The target was the mycothiol-dependent maleylpyruvate isomerase metal-binding domain-containing protein from Microbacterium.

Target sequence: MAARTDNVADPALAAELLLARRGQAYFSRVLGQLPNGDLGSESFVPGWTNARVVAHVALDARATAHAVEALRTRASEPVLVDAAERIRDIDFAATLPPEALRNLSAHAAVHLNVEWRDLPAEVWSEKIRVTGKPPILAADTVWRRCNEVWTRSVDLAGPSAIRDLPRDVLERLRALPEPPHWL

Starting nanobody, numbered sequentially along the chain: QVQLVESGGGLVQAGGSLRLSCAASRRTFGDAVFAWFRQAPGKEREFVAKIYWKSGITTYGDSVKGRFTISRDNAEYLVYLQMDSLKPEDTAVYYCAAVVLEREGGGGRFHFYWGQGTQVTVSS

Computed backbone of the complex, before any changes:
């Protein structure tokens, strides 16, 4: 591949991609600073271990990447990860050895990033189905991922990390019907 | 690509024992983690035990530690769950599951497989 730039004409979408990728980088840094022994400890999500937060982020990326890939390749019978299957896979992933969980997280993030990069410009406005929910635009996966990685970064790092959130992300999180519990 | 079939479930009295088996399709696994989960009616799925296929290292959920033993038979591609000192609260559908790690390192792919489940009922 000669170029590494996204196929995105809309400056607003390009800005959202940047925010999502910054969020992934921030999440990866927080995770990288977490010792293996602390993966089993309680996170800032009540009832979730840090491992479960990481599993949630990883399998969210995996489900989104599979859906974007199916759209990009025009799969006639796209492989969709339904909500129940994703939940039980998260349950399993949360129990993986630390090395395996970190590898799952890194692989899923890279896979999603590559699928977004390679998505043709004209396809971003097409509908996509990720978790058996009503179709959304392919472009909407970017904002959904952005919310996920920034939210879960606070869930790992703690409420003091809220001040690291980009203002636009924080404002949109506050506007959600069910905002993160630490807001 | 990998099929998991559980067997060995049934009715047993409290204090009794039961051995579950999970047959994996005959394939060479590079790296894999096999696990047992259980789910009682109206309750969330609970982790029971896991085994890292290559090393044999095992881990157990707190509620079954000391009573259950996970093991494997490499030659027959089987995973077992030996359940001793059974209690009525162990009543559940037991699921065999696997994560197959096709490559080690940052570029590997993960494949999740789940069996259909086998019923274990422990009468008081």
């Amino acid at each position: 591949m000669a170029a590494r730039t996204d196929n995105v004409a809309d400056p607003a979408l390009a800005a959202e991609l940047l925010l999502a990728r910054r969020g992934q980088a921030y999440f990866s840094r927080v995770l990288g600073q977490l010792p293996n022994g602390d993966l089993g400890s309680e996170s800032f999500v009540p009832g979730w271990t840090n491992a479960r937060v990481v599993a949630h982020v990883a399998l969210d990326a995996r489900a989104t990447a599979h859906a974007v890939e199916a759209l990009r390749t025009r799969a006639s019978e796209p492989v969709l990860v339904d909500a129940a299957e994703r939940i039980r896979d998260i349950d399993f992933a949360a129990t993986l050895p630390p090395e395996a969980l970190r590898n799952l997280s890194a692989h899923a993030a890279v896979h999603l990033n590559v699928e977004w990069r390679d998505l043709p410009a004209e396809v971003w406005s097409e509908k996509i189905r990720v978790t058996g929910k009503p179709p959304i635009l392919a472009a909407d996966t970017v904002w959904r991922r952005c919310n996920e990685v920034w939210t879960r970064s606070v869930d790992l790092a703690g409420p003091s990390a809220i001040r690291d959130l980009p203002r636009d992300v924080l404002e949109r999180l506050r506007a959600l019907p069910e905002p993160p519990h630490w807001l | 690509q990998v099929q998991l079939v559980e067997s060995g479930g049934g009715l047993v009295q409290a204090g009794g024992s039961l051995r579950l088996s999970c047959a994996a399709s005959r394939r060479t696994f590079g790296d894999a983690v096999f696990a047992w989960f259980r789910q009682a009616p109206g309750k969330e799925r609970e982790f029971v035990a896991k085994i890292y296929w290559k090393s044999g290292i095992t881990t157990y959920g707190d509620s079954v530690k000391g009573r259950f033993t996970i093991s494997r038979d490499n030659a027959e591609y089987l995973v077992y769950l030996q359940m001793d000192s059974l209690k009525p609260e162990d009543t559940a559908v037991y699921y065999c599951a696997a994560v197959v790690l096709e490559r080690e390192g940052g570029g590997g792919r993960f494949h999740f497989y789940w069996g259909q489940g086998t019923q274990v009922t422990v009468s008081s």

All structures and binding effects here were computed, and none is an experimental finding.

## Mutant 1

Changing glycine 108 to proline, phenylalanine 110 to tyrosine and phenylalanine 112 to methionine, all in the nanobody's CDR3, gave a far poorer predicted binder. Phe112 had nestled among target Leu59, Arg62, Asp89, Phe92 and Ala93, while Gly108 had made a backbone hydrogen bond to target His107. Methionine may have fitted badly, or proline distorted the loop, but the mutant could not be placed reliably.

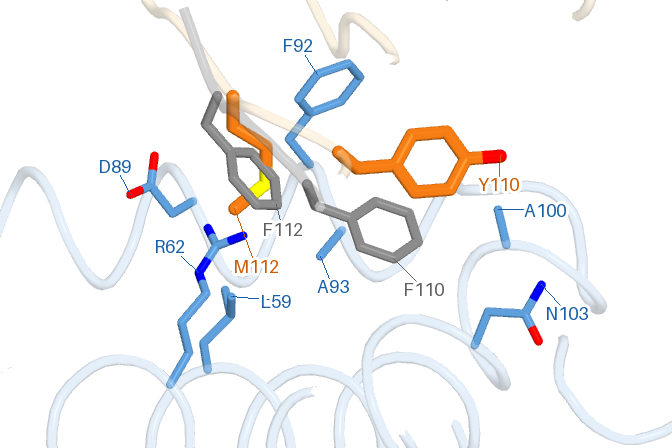
Phenylalanine 112 to methionine and phenylalanine 110 to tyrosine near target Phe92 and Asn103, with old side chains gray, new ones orange and target residues blue. The close-ups each come from a single predicted structure, whose polar contacts are dashed; some don't hold up in repeat predictions, and the text doesn't count them.

## Mutant 2

Glycine 107 to arginine, arginine 109 to histidine and phenylalanine 110 to tyrosine left predicted binding about the same. Tyr110 preserved the ring's packing against target Asn103 and Leu104, adding His107 and a backbone hydrogen bond to Arg62. Neither Arg107 nor His109 found a consistent partner, and the starting design remained the current lead.

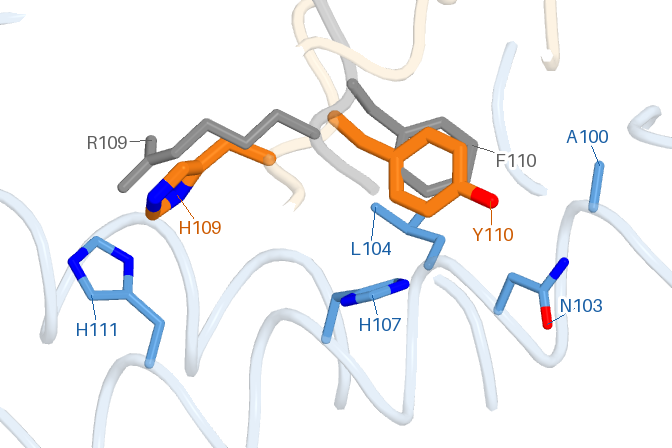
Phenylalanine 110 to tyrosine and arginine 109 to histidine near target Leu104 and His107.

## Mutant 3

A much poorer predicted binder came from glycine 106 to asparagine, glycine 107 to valine and phenylalanine 112 to tryptophan. No trustworthy complex emerged. Tryptophan may have overfilled the Phe112 site, or the loop may have needed its flexible glycines, which had only grazed target His107.

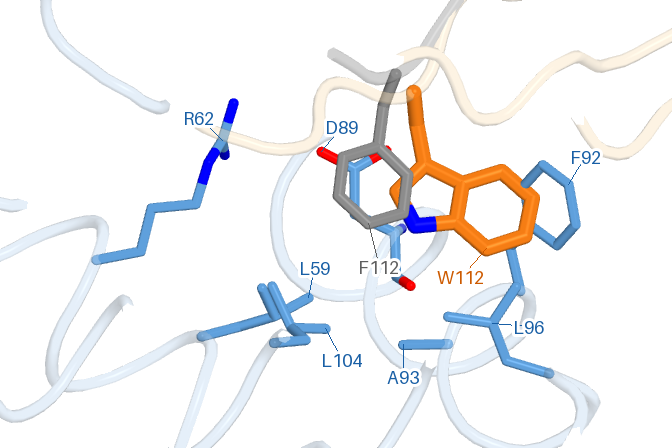
Phenylalanine 112 to tryptophan, overlaid on the earlier pose near target Leu59 and Phe92.

## Mutant 4

With glycine 105 to isoleucine, glycine 106 to phenylalanine and phenylalanine 112 to leucine, the nanobody was a far poorer predicted binder. Its placement was uncertain. Leucine removed the flat ring beside target Phe92, although crowding the glycine-rich loop was also a plausible cause.

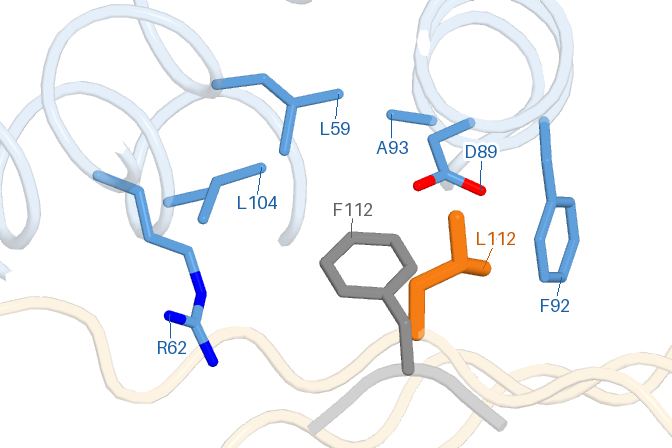
Phenylalanine 112 to leucine near target Phe92 and Ala93.

## Mutant 5

Alanine 35 to proline in CDR1 and glycine 108 to leucine produced a much poorer predicted binder. Ala35 had rested against target Phe92, and proline could have disrupted its strand. Leucine might instead have disturbed the backbone bond to target His107, but there was no dependable structure to inspect.

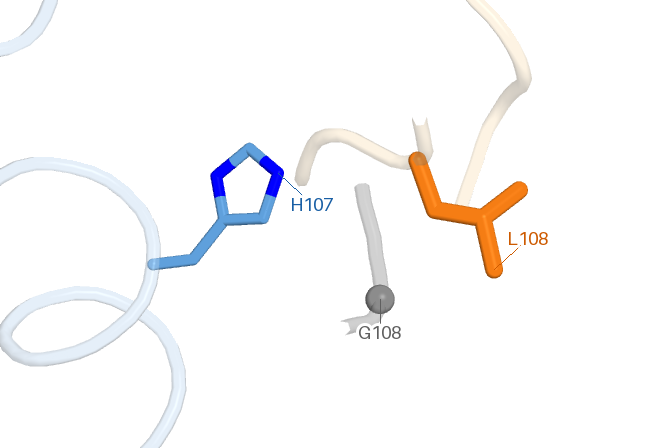
Glycine 108 to leucine, overlaid on the earlier pose beside target His107.

## Mutant 6

Valine 99 to phenylalanine and glycine 108 to serine, both in CDR3, made a far better predicted binder, which became the current lead. Val99 had touched target Phe92 and Leu96, and the larger ring also reached Leu104. Ser108 kept the backbone bond to target His107. Fuller coverage of the hydrophobic patch was a likely explanation, though neither edit was tested alone.

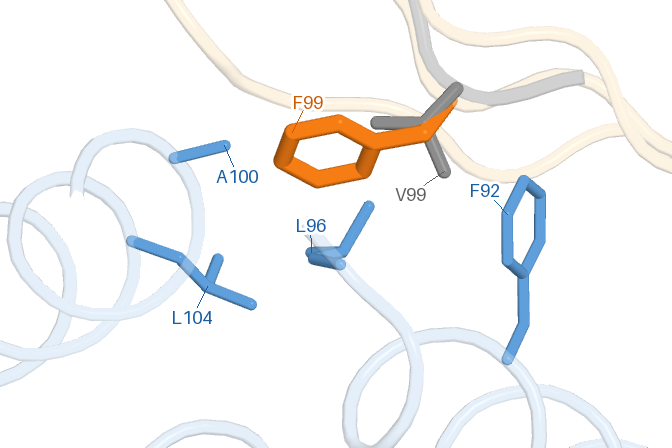
Valine 99 to phenylalanine near target Phe92, Leu96 and Leu104.

## Mutant 7

Combining alanine 35 to tyrosine, lysine 50 to leucine and alanine 98 to isoleucine gave a far poorer predicted binder than the current lead. Leucine could not replace the hydrogen bond from Lys50, in CDR2, to the backbone of target Thr95. Both alanines had sat near target Phe92, where extra bulk may have clashed, though the binding geometry was unresolved.

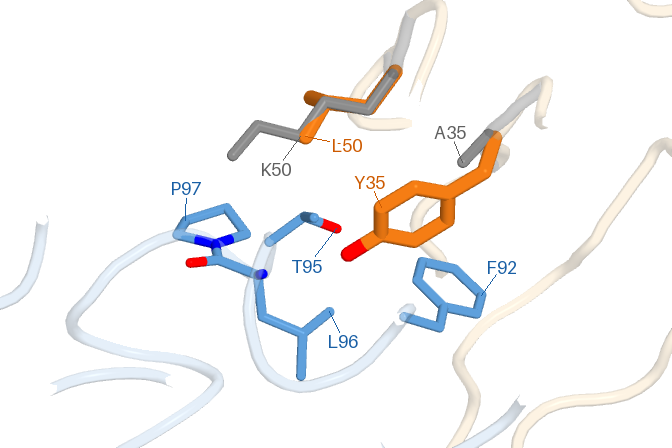
Lysine 50 to leucine and alanine 35 to tyrosine, overlaid on the earlier pose near target Phe92 and Thr95.

## Mutant 8

The mutant carrying tyrosine 52 to glycine, phenylalanine 110 to isoleucine and phenylalanine 112 to leucine was a much poorer predicted binder. It lacked the CDR2 ring that had met target Pro97 and two CDR3 rings that had met target Leu104. Lost packing may explain why it found no convincing orientation.

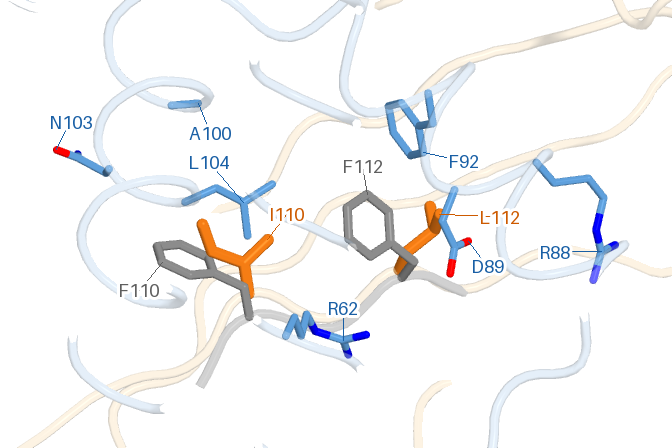
Phenylalanine 110 to isoleucine and phenylalanine 112 to leucine, overlaid on the earlier pose near target Phe92 and Leu104.

## Mutant 9

Tyrosine 52 to histidine, phenylalanine 110 to methionine and phenylalanine 112 to isoleucine also yielded a far poorer predicted binder. Again the complex was uncertain. Both CDR3 replacements were hydrophobic, suggesting that shape mattered too around target Phe92 and Leu104.

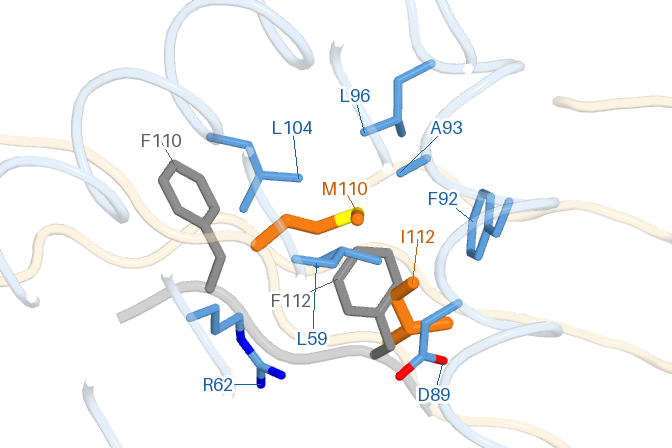
Phenylalanine 110 to methionine and phenylalanine 112 to isoleucine, overlaid on the earlier pose near target Phe92 and Leu104.

## Mutant 10

After alanine 98 to methionine, phenylalanine 99 to leucine and phenylalanine 110 to glutamate, the design was a much poorer predicted binder. Leu99 fell short of target Leu104, and Met98 still only brushed target Phe92. Glu110 kept its backbone bond but lost packing against target Asn103 and His107, and its charge probably sat badly beside Leu104. Binder Val33 and Lys50 also lost touch with target Pro97.

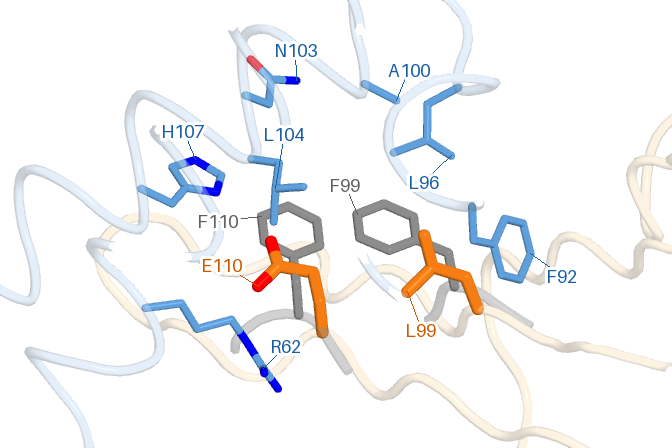
Phenylalanine 110 to glutamate and phenylalanine 99 to leucine near target Asn103 and Leu104.

## Mutant 11

Phenylalanine 99 to methionine with arginine 109 to lysine resulted in a far poorer predicted binder. Lys109 retained the current lead's salt bridge to target Glu69 and added packing against target His111. Met99 missed target Leu104 in this setting, which may have contributed to the drop.

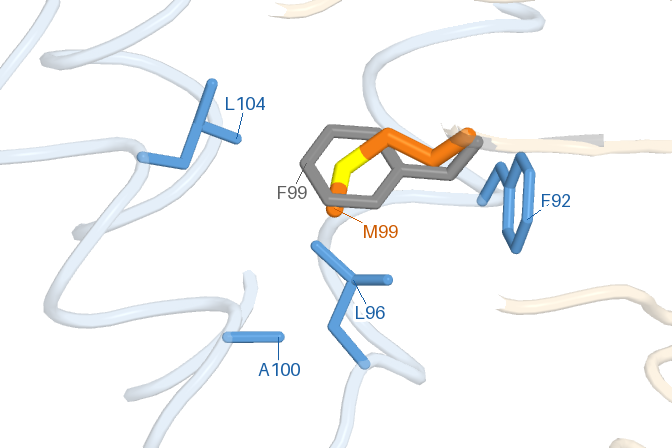
Phenylalanine 99 to methionine near target Leu96 and Leu104.

## Mutant 12

Isoleucine 57 to serine, glycine 107 to arginine and histidine 111 to asparagine gave a better predicted binder, and all three edits were carried forward. The binder's Asn111 hydrogen-bonded to target Arg62, which histidine had hardly reached, so a compact acceptor may have suited that spot. Arg107 skimmed target His111 and Glu115, while position 57 in CDR2 made no lasting contact either way.

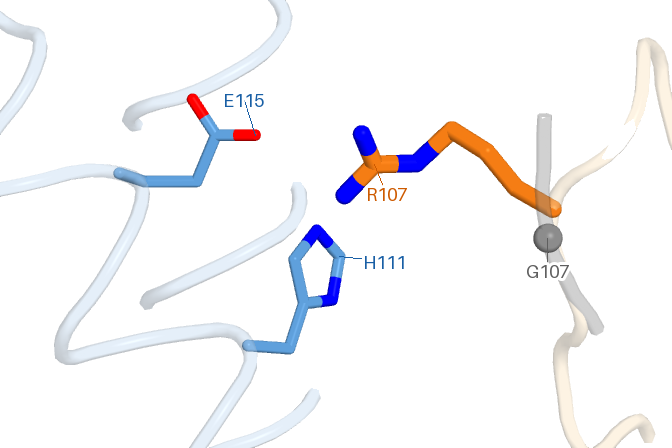
Glycine 107 to arginine near target His111 and Glu115.

## Mutant 13

Threonine 58 to alanine, arginine 109 to histidine and phenylalanine 110 to tyrosine made a comparable predicted binder, so the current lead stayed. Tyr110 reproduced phenylalanine's contacts, and position 58 had no regular partner. His109 gave up the salt bridge to target Glu69 at little apparent cost.

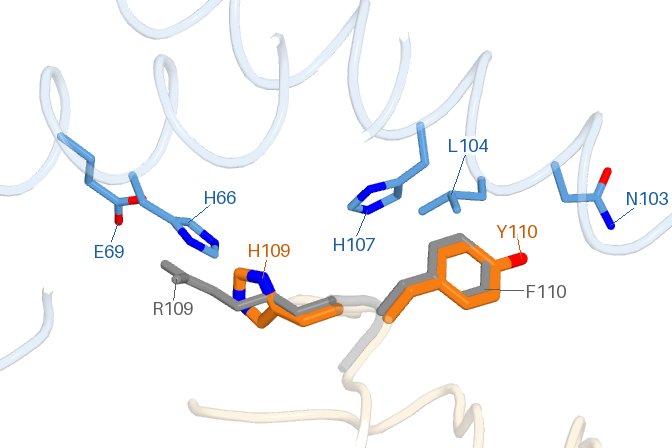
Phenylalanine 110 to tyrosine and arginine 109 to histidine near target Glu69 and His107.

## Mutant 14

Together, phenylalanine 99 to methionine, arginine 109 to histidine and phenylalanine 110 to tyrosine produced a better predicted binder that took over as the current lead. This time Met99 reached target Leu104, and His109 packed against target His66 and His111 while hydrogen-bonding to Glu69. Tyr110 held the existing contacts.

Elsewhere, binder Asp31 gained a hydrogen bond to target Asn103 and binder Tyr52 met target Glu99 and Ala100, although binder Phe37 left target Asp91. Each edit had appeared before without a gain, so the benefit probably depended on how the combination seated the loop.

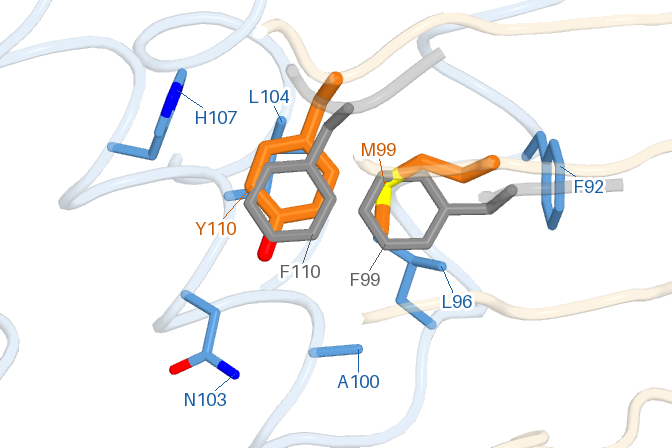
Phenylalanine 110 to tyrosine and phenylalanine 99 to methionine near target Phe92 and Leu104.

## Mutant 15

Valine 33 to isoleucine, serine 108 to arginine and tyrosine 110 to isoleucine led to a poorer predicted binder. Despite being larger, Ile33 in CDR1 lost target Leu96 and Pro97. Arg108 traded serine's side-chain hydrogen bond to target His107 for packing, and both Ile110 and Asp31 lost target Asn103. Any of these losses could have contributed.

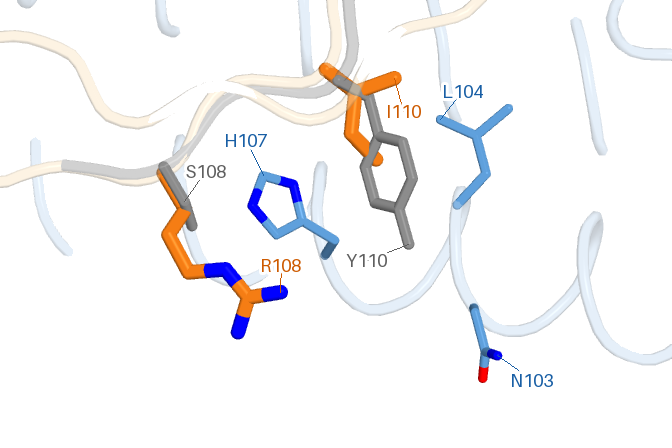
Tyrosine 110 to isoleucine and serine 108 to arginine near target Asn103 and His107.

## What the predictions favored

Mutant 14 was the best design overall and a far better predicted binder than the start.

Final sequence: QVQLVESGGGLVQAGGSLRLSCAASRRTFGDAVFAWFRQAPGKEREFVAKIYWKSGSTTYGDSVKGRFTISRDNAEYLVYLQMDSLKPEDTAVYYCAAMVLEREGGRSHYNFYWGQGTQVTVSS

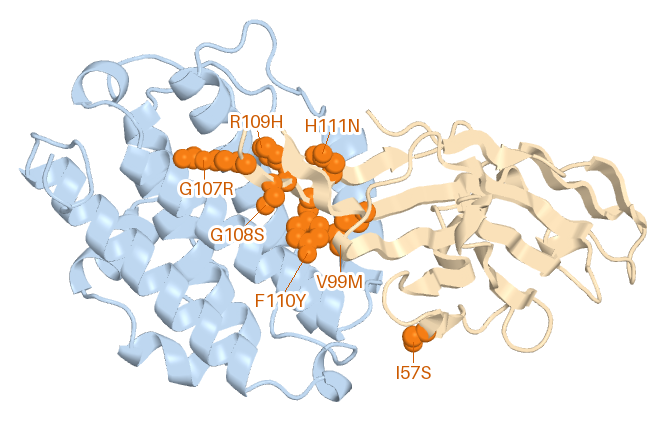
The final complex, with the target pale blue, the binder pale orange and side chains differing from the start as orange spheres.

The predictions favored hydrophobic coverage of target Phe92, Leu96 and Leu104. On the binder, that meant phenylalanine at 112, phenylalanine or tyrosine at 110, and a side chain at 99 that reached all three: phenylalanine or, in a suitable loop, methionine. Val33, Ala35 and framework Phe37 and Trp114 completed the packing.

Around that core, the best design paired binder Arg45 with target Asp91, Lys50 with the target's Thr95 backbone, Ser108 with target His107, His109 with target Glu69 and Asn111 with target Arg62. Its Arg107 formed salt bridges with target Glu115 and Asp118, though close to the target's like-charged Arg72 and Arg117.

The edits to avoid, all judged in combinations, were replacing Phe112, removing the ring at 110, putting proline or bulk at 35, losing Lys50 and filling in the glycines at 105 and 106.